Nanobody mutations at the surface of SdhE

The target is the FAD assembly factor SdhE from Pseudomonadota: MSGSMLSSAALDERRRRILFRAWRRGMREMDLVMGQFADANLPTMSESELDEFERLMEAPDPEVLAWIVGERPTPAVHDTPLFARIAAAPREARERANRDR

The starting binder is a nanobody (VHH) of 123 residues: EVQLVESGGGLVQPGGSLRLSCAASGFKFYFFTFSWVRQAPGKGLEWVAVIDSDGSTTDYVDSVKGRFTISRDNAKKSLYLQMNSLRAEDTAVYYCARHFPFDDPEDIGGAVRGQGTLVTVSS

Modelled complex:
Amino acid sequence: MSGSMLSSAALDERRRRILFRAWRRGMREMDLVMGQFADANLPTMSESELDEFERLMEAPDPEVLAWIVGERPTPAVHDTPLFARIAAAPREARERANRDR
Amino acid sequence: EVQLVESGGGLVQPGGSLRLSCAASGFKFYFFTFSWVRQAPGKGLEWVAVIDSDGSTTDYVDSVKGRFTISRDNAKKSLYLQMNSLRAEDTAVYYCARHFPFDDPEDIGGAVRGQGTLVTVSS
Repeated sequence: MSGSMLSSAALDERRRRILFRAWRRGMREMDLVMGQFADANLPTMSESELDEFERLMEAPDPEVLAWIVGERPTPAVHDTPLFARIAAAPREARERANRDR
Repeated sequence: EVQLVESGGGLVQPGGSLRLSCAASGFKFYFFTFSWVRQAPGKGLEWVAVIDSDGSTTDYVDSVKGRFTISRDNAKKSLYLQMNSLRAEDTAVYYCARHFPFDDPEDIGGAVRGQGTLVTVSS
């Protein structure tokens, strides 16, 4: 139930591809962090923010998760206002994760 | 470096009380769900209690409901277990365990945990 709350039919093609990628990370934790953020924010993200989001998705997911949770420092290239928003979002993910079992 | 350090264990008589603490460092404490798990002598790990990231949702194994209270202080990066009306079967090494919010907190095999604190309930 709690996968995507946003219908992809309402998004342009670039944003639909980003939404698909965000939910298909290959790590459950990163699927939920990136996918839920994409659901809530993709329609209003600027092109520059989309570029940043795509670059973040190209980094190794275990590294990105370590940055998000504060186990490793965030590299300067990813230490952006967008990243700070992504890192702040995960505290609500437990309710949605329980639906994915 | 990720660290979880349990304390507060000891020897107590049946019916007594203890308060366990877990000090955390090296990560964003408020991001994670935490649990207490225990290992009785010669037994496997048993899940005891869980608390979500903001402390609003808790749950307990049936054998401790009404006797144990899990709590957390996100500002102090600390997790607690208040144990009342202790029984001999509560004797165990108690560990705090860190879970991602997406994980099943009863699946304790992959969780990061500390070295434990021994609770002995004996006459």

The site is mostly helical. It offers nonpolar side chains, including target L32, V33, L65, I68, V69 and P90, among charged ones such as R28, E29, E71 and R94. The starting nanobody meets it mainly through its CDR1 and CDR3 loops. Numbering runs sequentially along each chain and follows no antibody scheme.

All the complexes described here are computed models, so every binding outcome is a prediction and not a measurement. Each round makes one mutation in the baseline, the best design so far, and is judged against it.

1. What does F100L, in the binder's CDR3, do to binding? It is predicted to weaken it, and the starting design remains the baseline. Binder F100 rests against target E29 and L65, whereas the leucine variant cannot be placed reliably on the target. Leucine is still hydrophobic, so the size or flat face of the ring may be what counts.

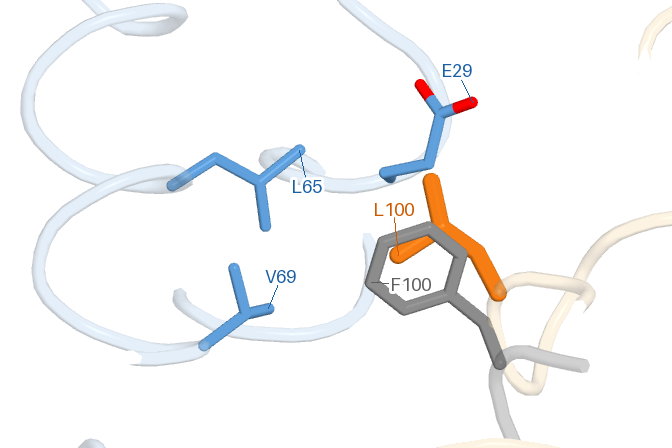
Binder mutation F100L, with the old side chain in gray, the new one in orange and target E29, L65 and V69 in blue. Here and below, any dashes link polar atoms that lie close in one sampled model; a bond that most other predictions lack is treated as absent in the text.

2. How does the same exchange fare in CDR1, as F27L? Affinity is expected to fall, so the mutation is dropped. Binder F27 only grazes target V69, G70 and E71, yet with leucine the binding arrangement becomes uncertain. Such light contact does not explain the loss, though the ring may help to shape the CDR1 loop.

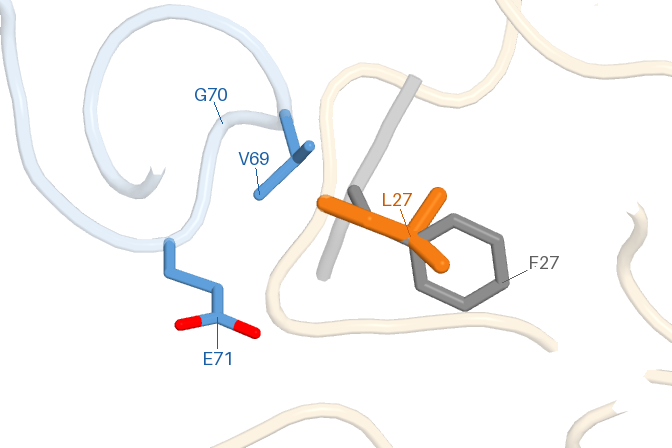
F27L on the binder, beside target V69, G70 and E71.

3. What if that position stays aromatic, with F27Y? This too is predicted to destabilize the complex, and binder F27 stays. Tyrosine adds just a hydroxyl to the ring that skims target V69, G70 and E71, but no dependable model of the complex results. Taken with leucine, this suggests a position suited to a ring with no polar tip.

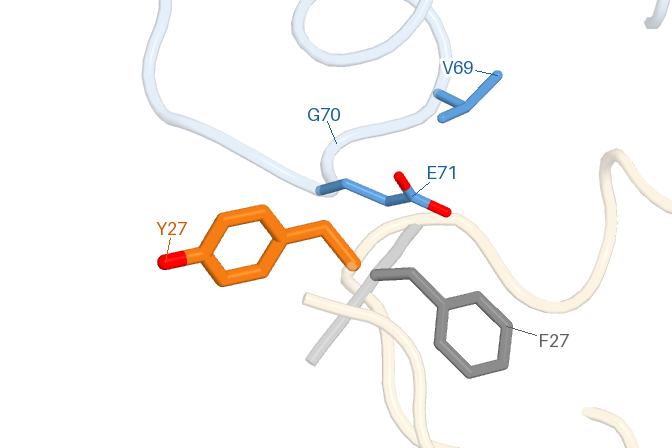
F27Y on the binder, with target V69, G70 and E71.

4. What follows from K28V, one step along CDR1? The variant is predicted to bind more weakly and is set aside. Binder K28 lies along target I68, V69 and G70 and hydrogen-bonds to the backbone of I68, while its own backbone bonds to that of V69. The valine variant has no clear placement, plausibly because a short, branched side chain cannot match lysine's reach or donate a hydrogen bond.

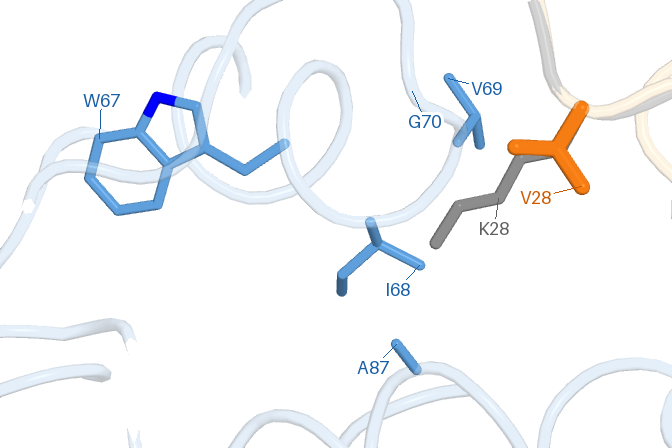
K28V laid onto the baseline's pose, near target W67, I68, V69, G70 and A87.

5. How does the complex respond to P101G in CDR3? It is predicted to lose stability, leaving the baseline unchanged. Binder P101 sits against target R94, and with glycine the nanobody's position is unresolved. Glycine removes the ring's packing surface and frees a backbone that proline restrains, and either change could be responsible.

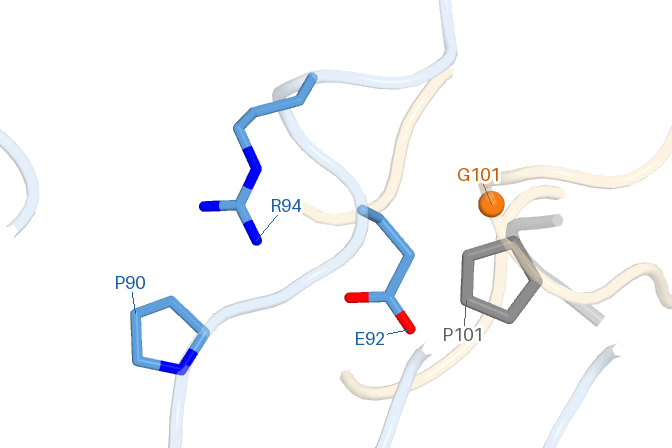
P101G on the binder, with target P90, E92 and R94.

6. What is the effect of F32E in CDR1? It is expected to reduce affinity and is not kept. The ring of binder F32 leans on target V69, while the glutamate variant yields no trustworthy bound structure. A valine side chain offers nothing to a polar group, so a hydrophobic contact is probably lost without compensation.

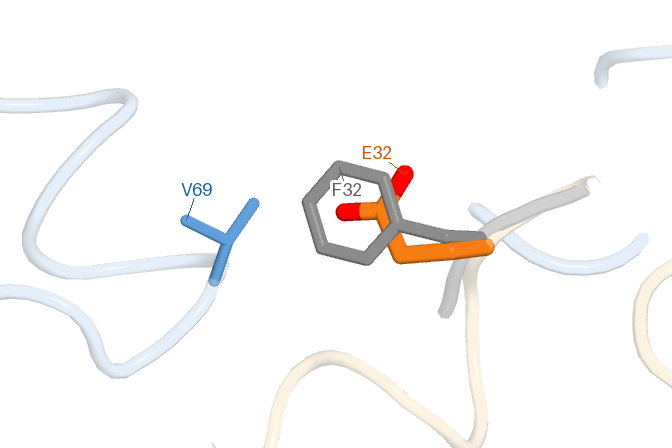
F32E superimposed on the baseline's pose, next to target V69.

7. How does a small polar residue do in CDR1, with K28S? Weaker binding is predicted, and binder K28 is retained. No reliable arrangement emerges for the variant. Serine can donate a hydrogen bond, but it is probably too short to reproduce lysine's link to the target I68 backbone or its packing along I68, V69 and G70.

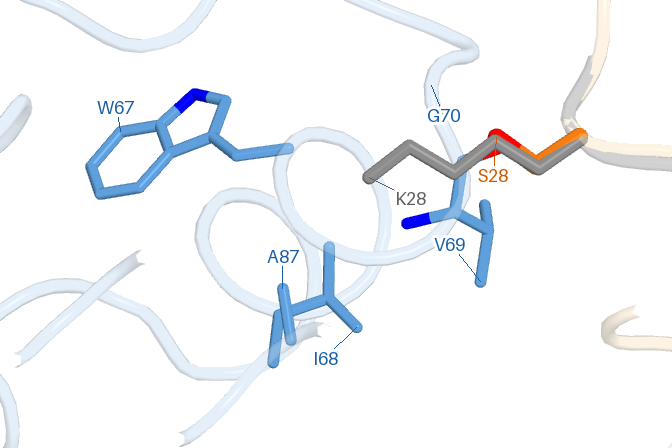
K28S laid onto the baseline's pose, with target W67, I68, V69, G70 and A87.

8. What happens with T33D, also in CDR1? The nanobody is predicted to bind far more tightly, and this variant becomes the baseline. Binder T33 has no consistent contact with the target, whereas D33 forms a salt bridge with target R94. Binder P101 also gains a backbone hydrogen bond to R94. The carboxylate likely both complements the arginine's charge and holds it where CDR3 can engage it.

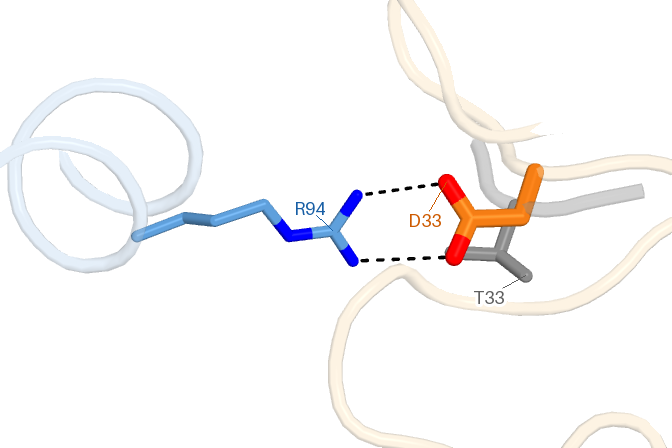
T33D on the binder, shown with target R94.

9. With D33 in place, what does the neighboring mutation F32N do? It is expected to reduce affinity sharply, so binder F32 stays. The ring that meets target V69 is gone, and the variant's binding mode is uncertain. Since neutral asparagine loses ground as glutamate does, the missing hydrophobic ring is a likelier common cause than charge.

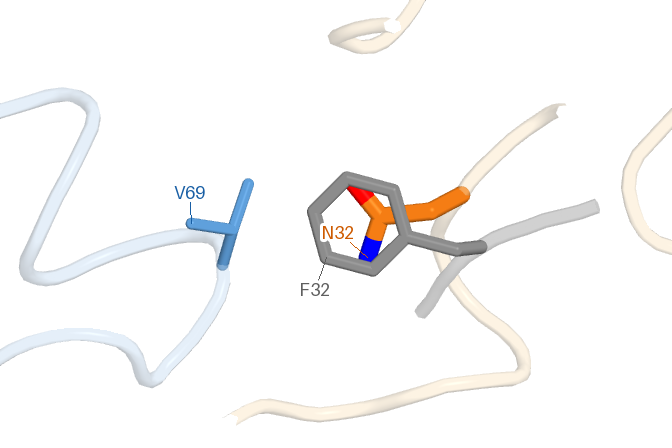
F32N on the binder, beside target V69.

10. What comes of placing an aspartate in CDR3, with P101D? The mutation is predicted to destabilize the complex greatly and is discarded. Binder P101 makes a backbone hydrogen bond to target R94, but the aspartate variant cannot be positioned with confidence. As with glycine, the loop may lose a shape that proline enforces, and a nearby arginine does not appear to make up for that.

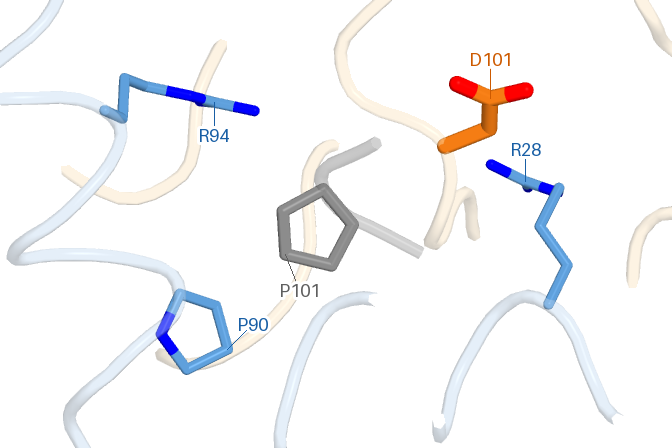
P101D overlaid on the baseline's pose, with target R28, P90 and R94.

11. How does F102N, at the next CDR3 position, compare with the baseline? It is predicted to bind much more weakly and is not carried forward. Binder F102 spans target L32, V33 and P90, while N102 reaches only L32. The smaller, polar amide seems a poor cover for this hydrophobic patch.

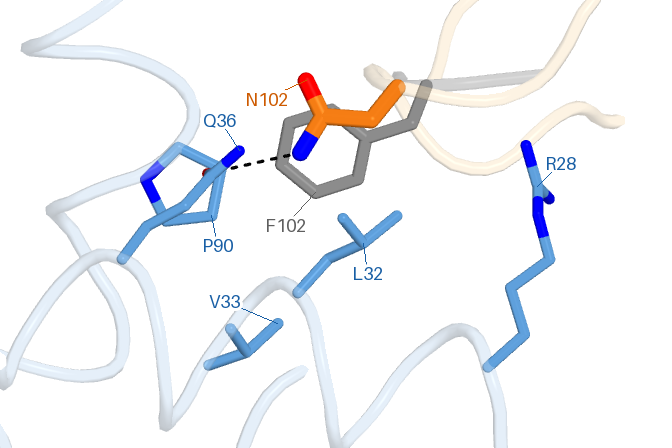
F102N on the binder, among target R28, L32, V33, Q36 and P90.

12. What does an aromatic ring do in CDR1, with K28F? A large drop in affinity is expected, and the baseline stands. The variant has no well-defined placement, and its ring cannot make lysine's hydrogen bond to the target I68 backbone. Valine, serine and phenylalanine all fall short, which suggests that the position needs length, flexibility and a donor at the tip together.

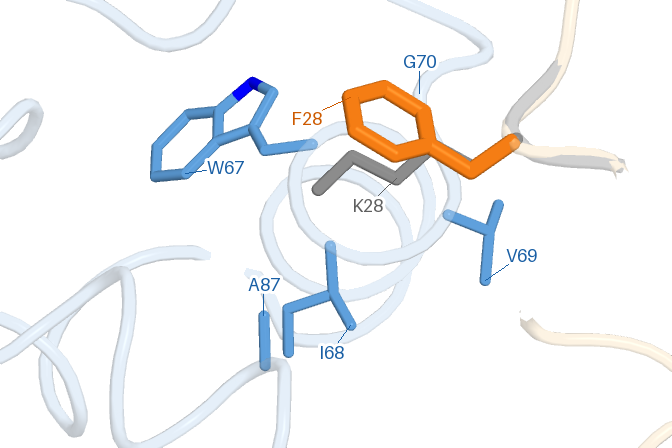
K28F laid onto the baseline's pose, beside target W67, I68, V69, G70 and A87.

13. What is the result of D52F in CDR2? It is expected to enhance affinity, and it joins T33D in the baseline. Binder D52 hardly reaches target R94, whereas F52 packs against both R94 and N98. Backbone hydrogen bonds also appear from binder Y30 to target R91 and from binder D103 to target R94. With binder D33 already pairing with that arginine's charge, a broad ring alongside it may be worth more than another acid.

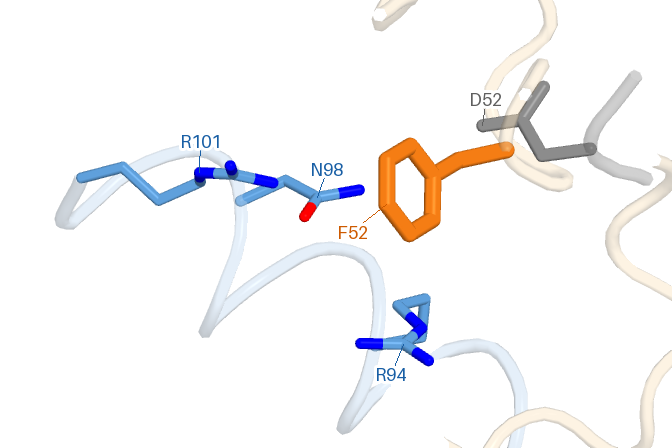
D52F on the binder, with target R94, N98 and R101.

14. What does an added methyl group do in CDR2, with S53T? It is predicted to stabilize the complex, and the baseline takes it on. Binder S53 only brushes target R91 and R94, while T53 packs against R91 and hydrogen-bonds to target E95. Binder D54 also settles against E95, although the backbone bond between binder Y30 and target R91 is lost. The methyl may supply packing while orienting the hydroxyl.

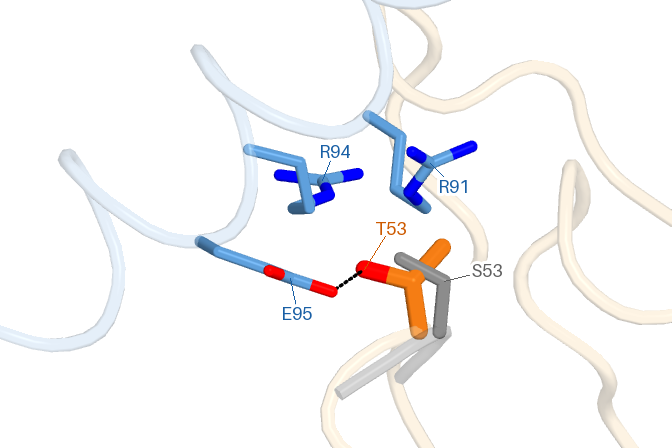
S53T on the binder, near target R91, R94 and E95.

15. How does F31M in CDR1 affect the complex? Much weaker binding is predicted, so binder F31 is kept. Its ring bridges target I68, V69 and P90, whereas methionine retains only I68. Binder K28 also stops packing on target I68, and binder T53 and D54 lose their hydrogen bond and packing, respectively, with target E95. Binder D54 gains a hydrogen bond to target N98, but binder D103 comes close to the like charge of target E29. Changes across all three loops suggest that the ring helps seat the whole nanobody.

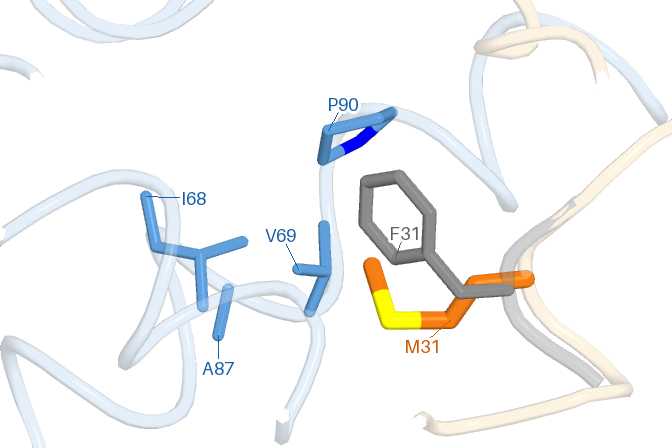
F31M on the binder, with target I68, V69, A87 and P90.

16. What does R98H do at the base of CDR3? It is predicted to destabilize the complex severely and is left behind. Binder R98 forms a salt bridge with target E71, and the histidine variant gives no convincing bound arrangement. Histidine is shorter and mostly uncharged at neutral pH, so it probably cannot sustain that pairing.

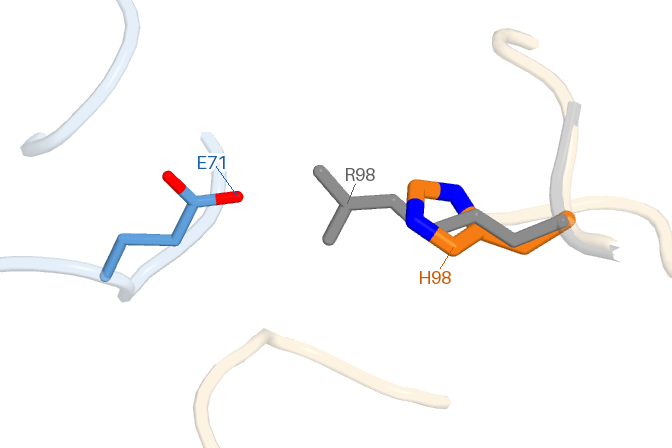
R98H superimposed on the baseline's pose, with target E71.

17. How does glutamine do at the same position, in R98Q? Affinity is again expected to fall steeply, and binder R98 remains. This variant's placement is also uncertain. Glutamine is flexible and can hydrogen-bond, but it cannot form a salt bridge with target E71. Both replacements point to a need for arginine's charge, its reach or both.

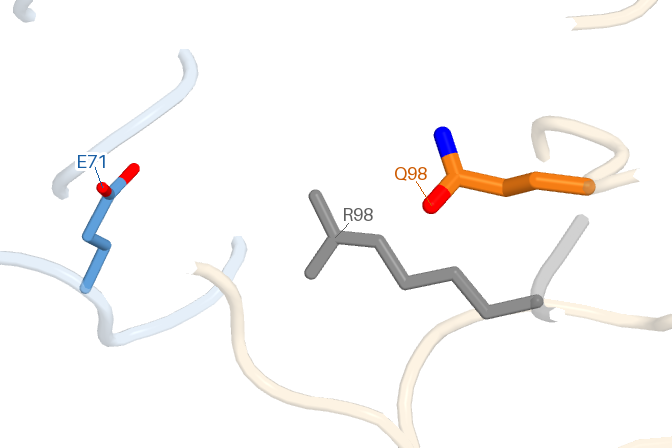
R98Q on the binder, beside target E71.

18. What happens when T53Y puts a larger side chain into CDR2? The variant is predicted to bind far more weakly, so binder T53 stays. Tyrosine keeps the contact with target R91 and the hydrogen bond to E95, and adds packing on R94 and E95. Binder F100 and F102 also pick up target V33 and Q36, respectively. However, packing is lost between binder D54 and target E95, binder T57 and target N98, and binder P101 and target R91. The contacts alone do not explain so large a loss, though the bulky ring may push its neighbors out of position.

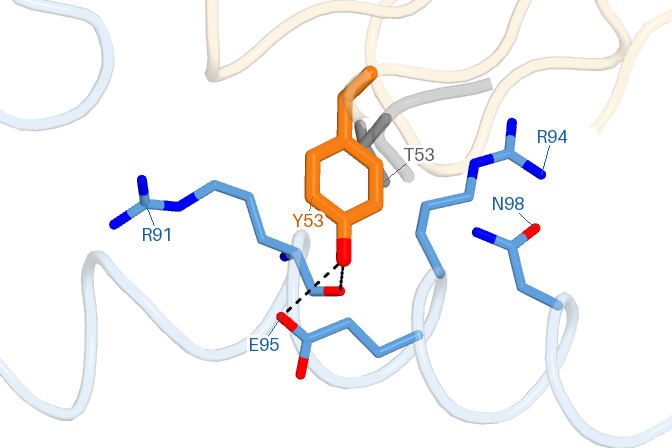
T53Y on the binder, among target R91, R94, E95 and N98.

The best design overall carries T33D, D52F and S53T, and it is predicted to bind far more tightly than the start, with a confidently modeled interface. Its sequence is: EVQLVESGGGLVQPGGSLRLSCAASGFKFYFFDFSWVRQAPGKGLEWVAVIFTDGSTTDYVDSVKGRFTISRDNAKKSLYLQMNSLRAEDTAVYYCARHFPFDDPEDIGGAVRGQGTLVTVSS

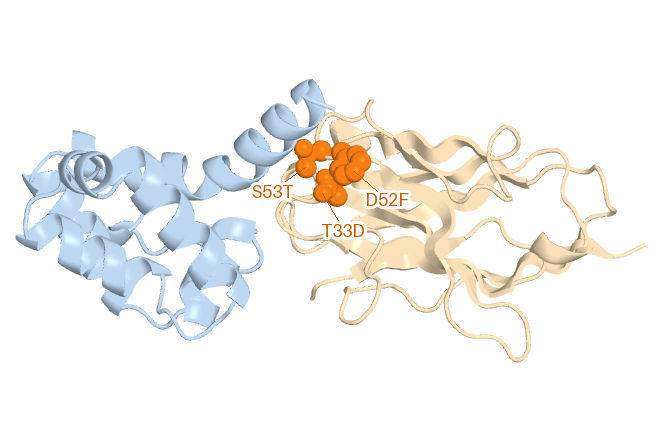
The whole final complex, with the target in pale blue, the binder in pale orange and the side chains that differ from the start as orange spheres.

On the nonpolar part of this site, the predictions favor phenylalanines. Binder F31 covers target I68, V69 and P90, binder F32 meets target V69, binder F100 reaches target L65 and V69, and binder F102 covers target L32, V33 and P90. Beside these, long basic side chains are preferred, with binder K28 bonding to the target I68 backbone and binder R98 pairing with target E71.

Around target R94, the models favor an acid at binder position 33 for the salt bridge, a ring at 52 for packing and a proline at 101 for packing and a backbone hydrogen bond. At binder position 53, threonine suits target R91 and E95 better than either the smaller serine or the larger tyrosine.

The predictions argue against trading the interface rings for smaller or polar side chains, replacing binder K28 or R98 with neutral residues, or giving up binder P101. They also favor leaving binder F27 alone, despite its slight contact with the target.